# Antibody Fv variants against a right-handed beta helix domain-containing protein

The target is a right-handed beta helix domain-containing protein from unclassified Methylococcaceae.

Target sequence: MYELTVSGDIEIYGYEIAIDDLKGINVQDSYIGRNLIVESNAVRNINLAYNQVGKNIIVKRNDTIASMWVEGNTAGNRVVCKGNIPVPTNNKANFAPKGVEGQCADLI

Starting Fv, with VH and VL each numbered sequentially: VH: QVQLVQSGAEVKKPGASVKVSCKASGYTFTDQSIHWVRQAPGQGLEWMGRIHPDEGRAKYAPRLQDRVTMTRDTSTSTVYMELSSLRSEDTAVYYCAREKKRKIDYWGQGTTVTVSS VL: DVVMTQSPLSLPVTLGQPASISCKSSQSLVDFHGVTQLNWFQQRPGQSPRRLIYEASKRSSGVPDRFSGSGSGTDFTLKISRVEAEDVGVYYCMQNLLVPFTFGQGTRLEIK

This is the structural model for those sequences.
């Protein structure tokens, strides 16, 4: 997903890949009017980068074999990361006025 | 100071299991993943897997996934690596190591496991 | 799996002279964000490994500046500008781009 505008929620849930599959989750440079929820996925990569999200970014119980990026996002409320392996990382700070929490607490 | 202190050396027979402990101190145990890496005598390093202690989720090297189990006890800040169906080629020094921001930074002292008939 | 190949496997060096260790990966180690996921470890005799270099070229805290890492993509080098007696040991490259993480075979550095 790249340069999207969505008025409501985006929920990405329950994706699994075969071992040799190159599929990942990419939500980048997008506007999301409410929540961005990425939960219980087993994929190669997760990249949530440079999004403007009206309410919360929620990243829970995901599993990647390569990388998990939560970077440069602006959320209206919170960014919450829990139960992910690996722990998410960034190069650019995330911003959320009600807090960047859990595994992502240091991504500010 | 971050420290990882491992259990003592073990001698096992083929077909047995071994459980190695790694006690962490000097940081918030549930915040950081722990890796296990082994080194056979005169050989290089082999990554075995990682565990994130918060919910105890683990990821194993595919070559070992049928025989390795990683667990933790948050009340004692300790992770465990159990390797079953031991073979002579499992003779190695087993290390635990901490990951912070995708970087392996601190290592335990190592635990020698000898598998001999 | 990503195969990591080191050369040389044995490196005798005269004290005070430079040393250079090559590491090659079977695929690019550059991740989705352009970060190179390659590390160098030092294992002194009888000790646990110690990280020297991360992200191909960044020195870990407390590592002397005579150690430097370079390279990108699949071809990497660890350099020691002036070898000291304390540098004796085995050096490993490791990729942390994707699981399983994999190490090179190791390079044993010895003083002539």

All structures and binding effects described here are predicted by computation, and none is a laboratory measurement.

Trial 1. The binder is altered by VH H52E, and its predicted grip on the target tightens. VH His52 rests against target Val87 and hydrogen-bonds to Gln103, whereas the glutamate lies against target Gly83 and Ile85. Salt bridges appear from VH Asp54 to target Lys82 and from VH Lys100 to target Asp106, while VH Arg57 loses hydrogen bonds to the target backbone at Arg61 and Asn62. The benefit may therefore be partly indirect. This variant becomes the current lead.

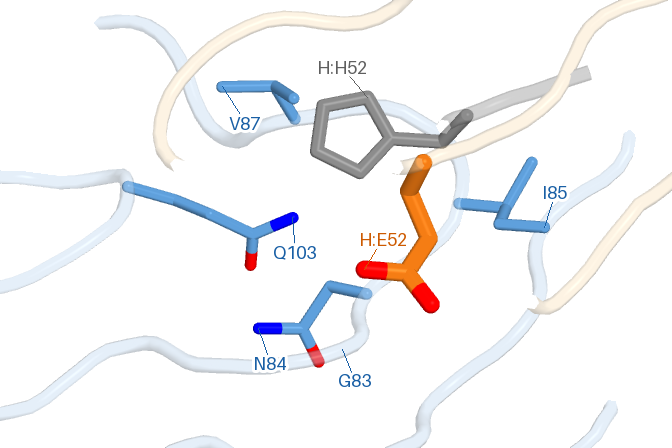
VH H52E, with the old side chain in gray, the new one in orange, and target Gly83, Ile85, Val87 and Gln103 in blue. Dashes in these pictures mark polar contacts in a single prediction; the description keeps to bonds found in a majority of the models.

Trial 2. There is reason to expect that VH K100H + VL V99L makes binding much weaker. In the current lead, VH Lys100 pairs with target Asp106, and VL Val99 sits against target Ile65, their backbones hydrogen-bonded. The variant cannot be placed reliably on the target. A mostly neutral histidine could forfeit the salt bridge, or leucine could disturb the backbone pairing. Neither substitution is kept.

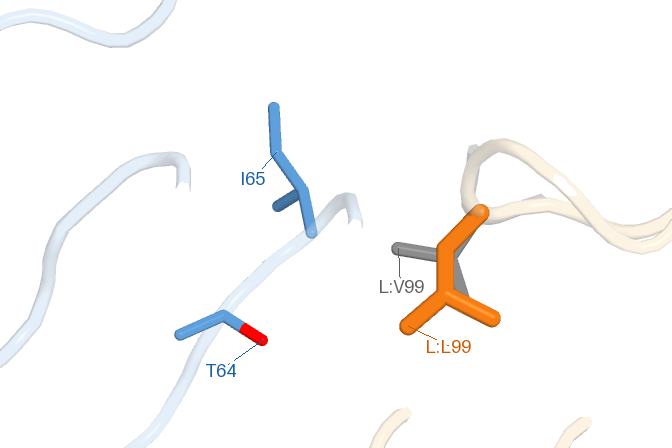
VL V99L beside target Thr64 and Ile65.

Trial 3. The thing to know about VH E99L + VH K101R is that it greatly weakens the modelled interaction. VH Glu99 has no stable target contact, while VH Lys101 hydrogen-bonds to target Asn90 and leans on Leu107. No dependable binding geometry emerges for the variant. The glutamate may support the shape of CDR-H3, or arginine may fit poorly, but the effects cannot be separated.

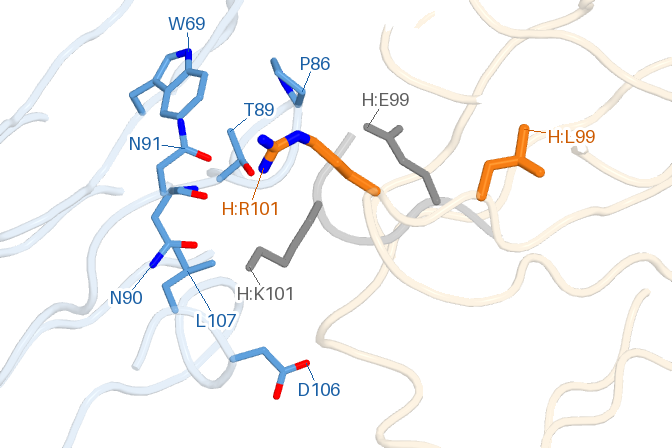
VH E99L + VH K101R overlaid on the earlier design's pose, near target Thr89, Asn90, Asp106 and Leu107.

Trial 4. Here's the takeaway for VH D54I + VH R102F: predicted binding deteriorates sharply. VH Asp54 forms a salt bridge with target Lys82, and VH Arg102 donates a hydrogen bond to the backbone of target Ala66. Neither hydrophobic side chain can supply these polar interactions. That is a plausible cause, although the variant's placement is too uncertain to confirm it.

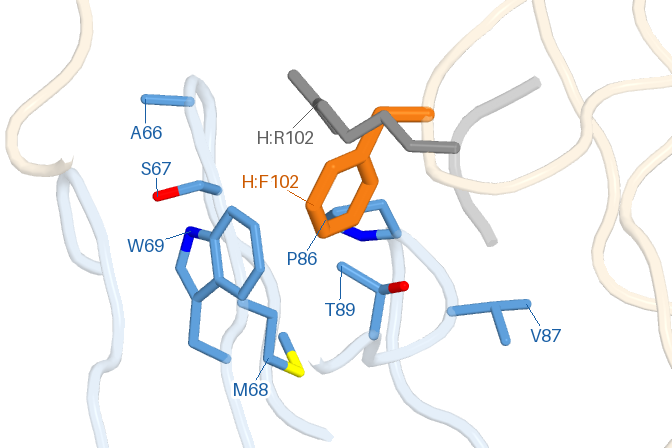
VH R102F among target Ala66, Trp69, Pro86 and Thr89.

Trial 5. It would seem that VL H33T leaves computed affinity lower. In CDR-L1, His33 hydrogen-bonds to target Asn47 and lies against both it and Trp69. Threonine retains only the Trp69 contact, probably because it is too short to reach Asn47. VL Phe32 picks up contacts with target Asn45 and Trp69, apparently without making up the loss.

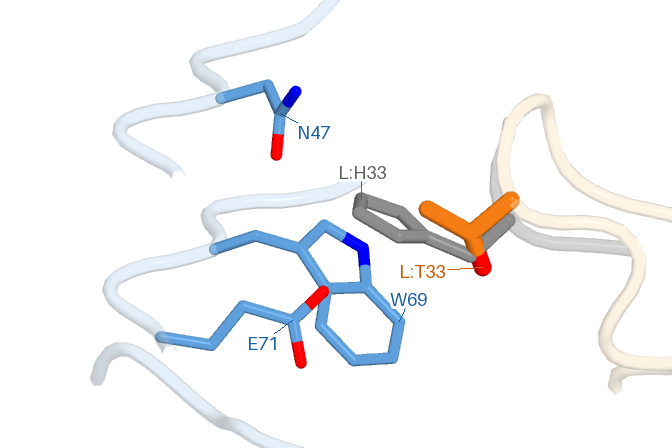
VL H33T facing target Asn47, Trp69 and Glu71.

Trial 6. In terms of predicted binding, VL D31N makes the binder far inferior to the current lead. VL Asp31 only grazes target Trp69, and the asparagine variant yields no trustworthy model of the complex. The contacts do not explain so large an effect. Since the two side chains are similar in size, the charge may matter, perhaps in organizing CDR-L1.

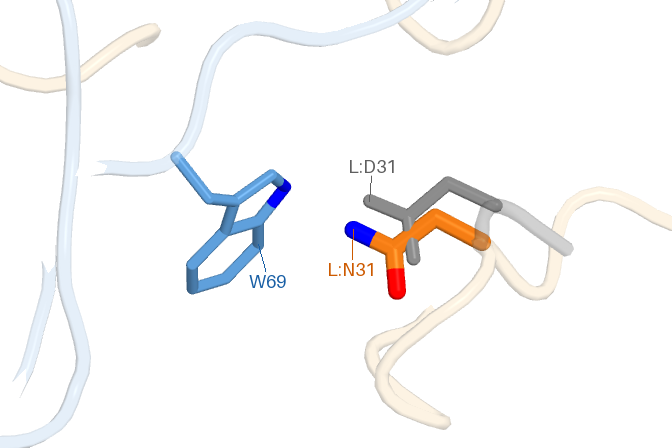
VL D31N next to target Trp69.

Trial 7. The binder is altered by VH K101F, and its modelled grip loosens. Phenylalanine preserves the lysine's contact with target Leu107 and also touches Asp106, but the hydrogen bond to target Asn90 is gone. An aromatic ring seems a poor exchange for a charged donor among these target loops.

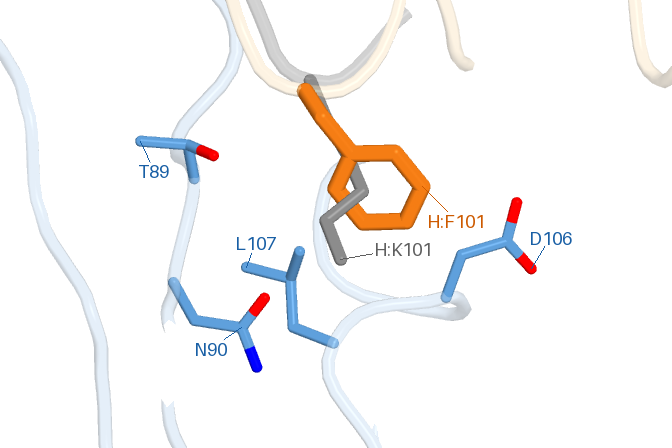
VH K101F with target Asn90, Asp106 and Leu107.

Trial 8. There is reason to expect that VL F32Y makes binding neither appreciably stronger nor weaker. Phenylalanine lies against target Asn26 and Asn47, and tyrosine against target Asn45 and Asn47. The added hydroxyl finds no hydrogen-bond partner on the target, which may be why little changes. The current lead keeps phenylalanine.

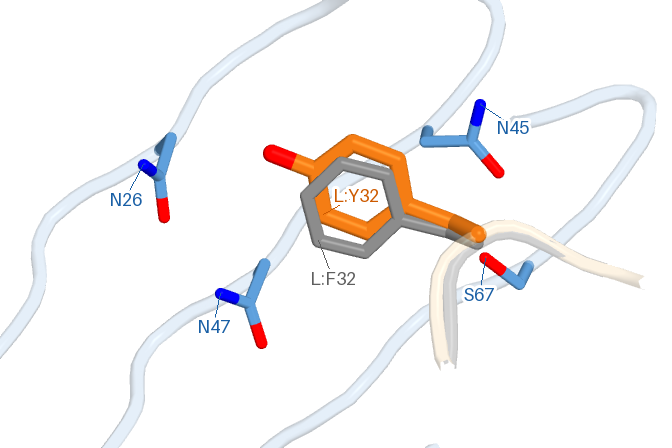
VL F32Y near target Asn26, Asn45 and Asn47.

Trial 9. The thing to know about VL Q37Y is that it strengthens the predicted interaction. Glutamine at this CDR-L1 position makes no lasting target contact, whereas tyrosine hydrogen-bonds to target Ser67 and Trp69, plausibly through its longer, more rigid reach. VH Arg102 also gains contact with target Trp69 and a hydrogen bond to Thr89. VH Arg57 trades its salt bridge with target Asp63 for a bond to the Asn62 backbone, and VH Lys101 leaves target Leu107. The substitution is carried forward.

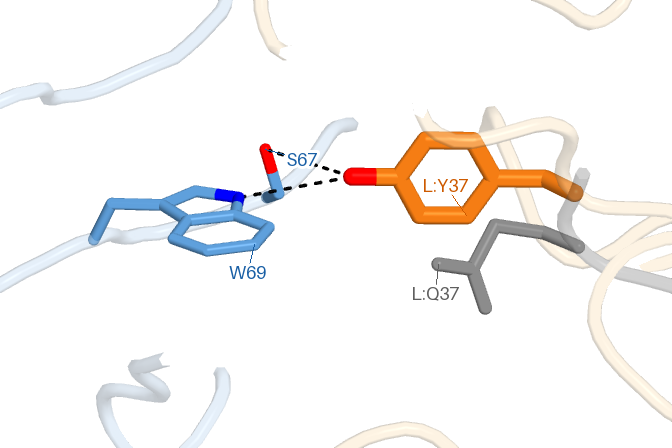
VL Q37Y alongside target Ser67 and Trp69.

Trial 10. VH R57Y + VL L98W is expected to leave the binder far inferior to the current lead. VH Arg57 lies along target Arg61 and hydrogen-bonds to the backbone at Asn62 and Gly83, while tyrosine merely touches Gly83. VL Leu98 contacts target Ile65 and Ala66, and tryptophan shifts to Arg44 and Ala66. New contacts from VH Lys59 to target Ile85 and from VL Asp31 to target Trp69 do not rescue the pair. The lost backbone bonds are a likely cost, though neither substitution is tested alone.

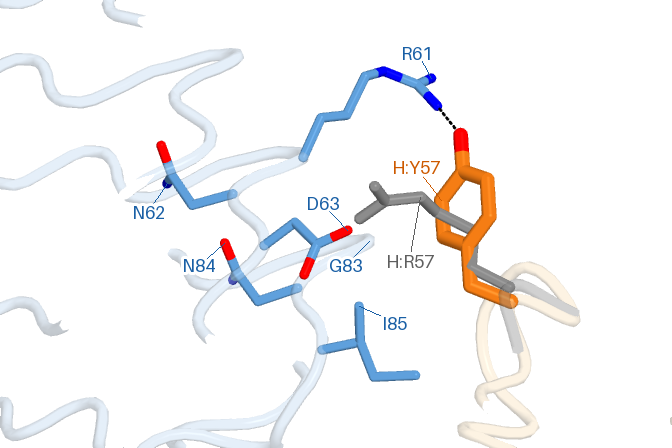
VH R57Y with target Arg61, Asn62, Asp63 and Gly83.

Trial 11. The binder is altered by VH D31R + VL H33K, and its computed grip tightens. VH Asp31 in CDR-H1 only skims the target, whereas arginine rests on target Ala105 and forms a salt bridge with Asp106. VL Lys33 keeps the histidine's contact with target Trp69, hydrogen-bonds to Asn47 and pairs with Glu71. Elsewhere, VH Glu55 gains a salt bridge to target Lys82, and VL Tyr37 loses its bond to target Trp69. Each substitution brings a positive charge to a target carboxylate, so either or both may help. Both enter the current lead.

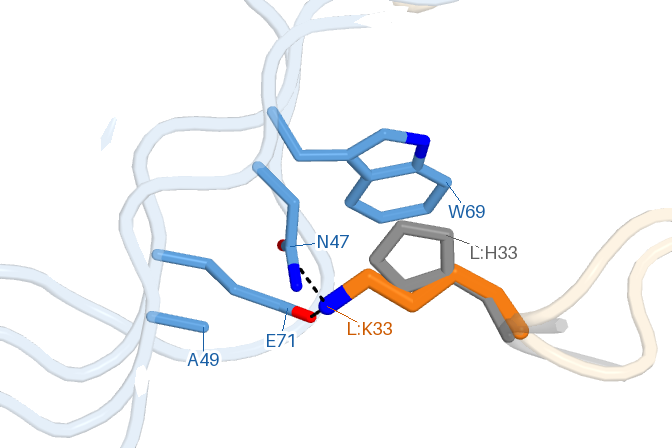
VL H33K opposite target Asn47, Trp69 and Glu71.

Trial 12. Here's the takeaway for VL F32Q + VL L97F: predicted binding holds roughly steady. Glutamine gives up the contacts of VL Phe32 with target Asn45 and Asn47, and VL position 97 stays at the fringe of the interface with either side chain. VL Tyr37 regains its bond to target Trp69, while VH Arg57 comes near the like charge of target Arg61. Both positions appear tolerant, unless opposing effects cancel. The pair is not adopted.

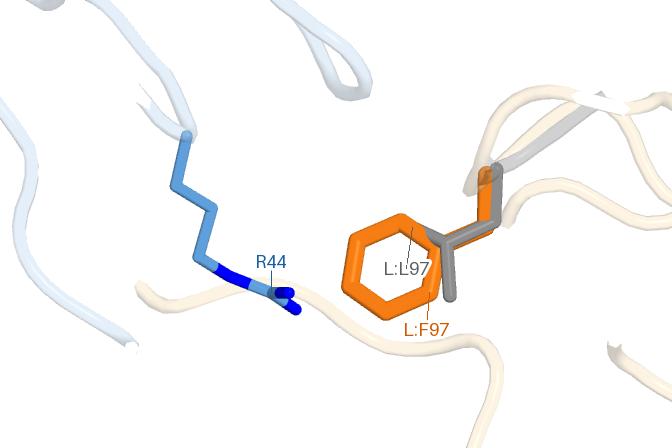
VL L97F near target Arg44.

Trial 13. It would seem that VH K101V leaves predicted affinity lower. The short, branched valine only brushes target Thr89 and Asn90 and cannot reproduce the lysine's hydrogen bond to Asn90. Together with the phenylalanine result, this suggests that the position benefits from lysine's long reach and polar tip.

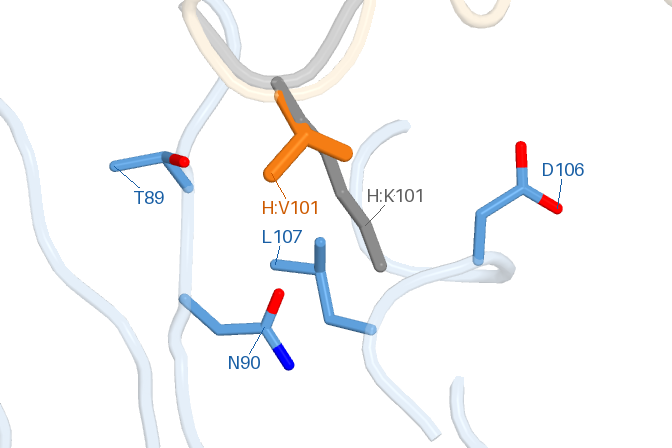
VH K101V beside target Thr89 and Asn90.

Trial 14. In modelled binding, VL K33G falls far behind the current lead. Glycine loses the lysine's contacts with target Asn47, Trp69 and Glu71. VH Asp54 also loses its bond to the target Gly83 backbone, although VL Tyr37 recovers its bond to target Trp69. The lysine appears to be an important anchor on the target's strands, and glycine may also make CDR-L1 more flexible.

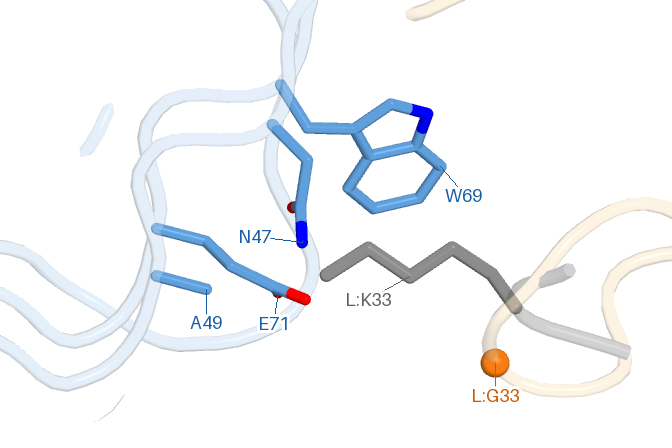
VL K33G with target Asn47, Ala49, Trp69 and Glu71.

Trial 15. The binder is altered by VH S33Y, and its predicted grip loosens greatly. Serine scarcely reaches target Val87, whereas tyrosine presses against Pro86 and Val87 and hydrogen-bonds to the Val87 backbone. However, VH Arg50, Glu52 and Asp54 lose their respective interactions with target Ile85, Gly83 and Lys82. The bulky ring probably wins its own contacts by displacing CDR-H2 from more valuable ones.

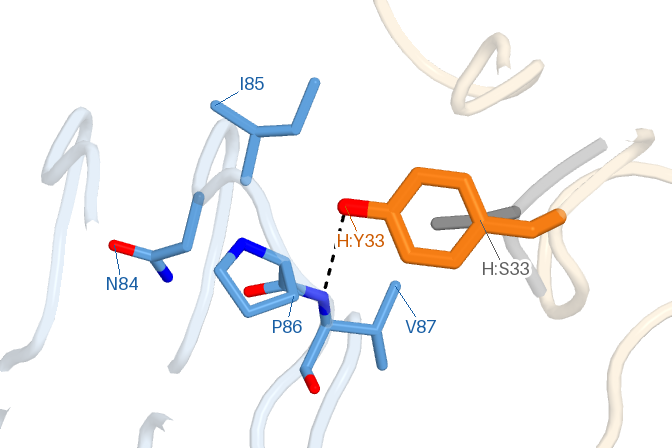
VH S33Y beside target Ile85, Pro86 and Val87.

Trial 16. There is reason to expect that VL K33E makes binding much weaker. Glutamate still lies against target Trp69, but it loses the hydrogen bond to Asn47 and puts a negative charge beside Glu71, where lysine forms a salt bridge. Attraction presumably turns into repulsion. As with threonine, touching Trp69 does not seem sufficient.

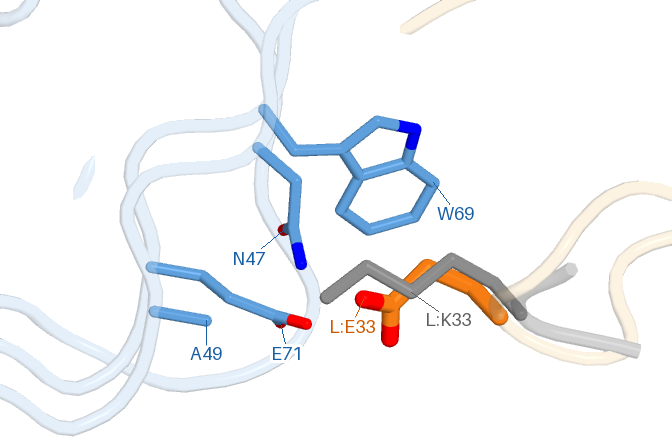
VL K33E facing target Asn47, Trp69 and Glu71.

Trial 17. The thing to know about VL K33F + VL Y37D is that it severely weakens the computed interaction. In the current lead, VL Lys33 bonds to target Asn47 and Glu71, while VL Tyr37 lightly touches target Ser67 and Trp69. The variant has no reliable bound arrangement, so its contacts are unknown. Removing a positive charge and adding a negative one may make CDR-L1 a poor match for this surface, but the blame cannot be apportioned.

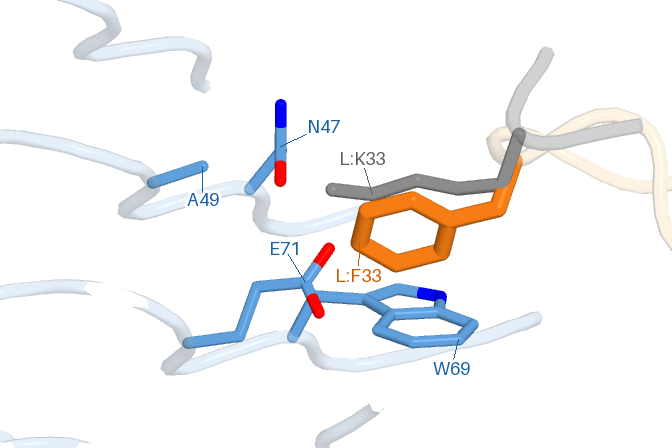
VL K33F overlaid on the earlier design's pose, with target Asn47, Trp69 and Glu71.

The best design overall is that of trial 11, which carries VH D31R + VH H52E + VL H33K + VL Q37Y. Its interface is modelled with confidence, and its predicted binding is far better than that of the starting Fv.

Final sequence: VH: QVQLVQSGAEVKKPGASVKVSCKASGYTFTRQSIHWVRQAPGQGLEWMGRIEPDEGRAKYAPRLQDRVTMTRDTSTSTVYMELSSLRSEDTAVYYCAREKKRKIDYWGQGTTVTVSS VL: DVVMTQSPLSLPVTLGQPASISCKSSQSLVDFKGVTYLNWFQQRPGQSPRRLIYEASKRSSGVPDRFSGSGSGTDFTLKISRVEAEDVGVYYCMQNLLVPFTFGQGTRLEIK

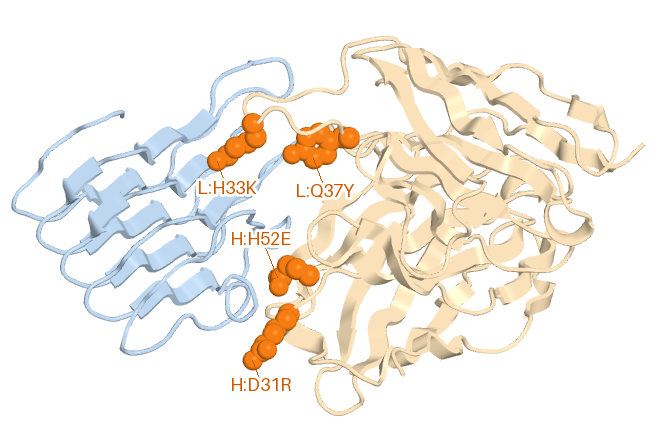
The whole final complex, with the target in pale blue, the binder in pale orange and side chains that differ from the start as orange spheres.

On the target's strands, the predictions favor a long, positive side chain at VL position 33, where lysine spans target Asn47, Trp69 and Glu71. Tyrosine is preferred to glutamine at VL position 37, although its hydrogen bonds vary between models. On the target's loops, the favored design matches charges: VH Arg31 with target Asp106, VH Asp54 and Glu55 with target Lys82, and VH Lys59 with target Asp63. VH Glu52 fits against target Gly83 and Ile85.

Long hydrogen-bond donors also carry the modelled interface, with VH Lys101 reaching target Asn90, VH Arg57 the target Gly83 backbone, and VH Arg102 target Thr89 through Asn91. VL Leu98 and Val99 supply aliphatic contact at target Ile65. Among these, only VH Lys101 is tested on its own.

The predictions argue against short or acidic residues at VL position 33, hydrophobic replacements for VH Lys101, a bulky ring at VH position 33, and neutralizing VL Asp31. VL positions 32 and 97 appear to allow more freedom. Overall, they favor adding complementary polar contacts while keeping CDR-H2 seated against target Lys82 through Ile85.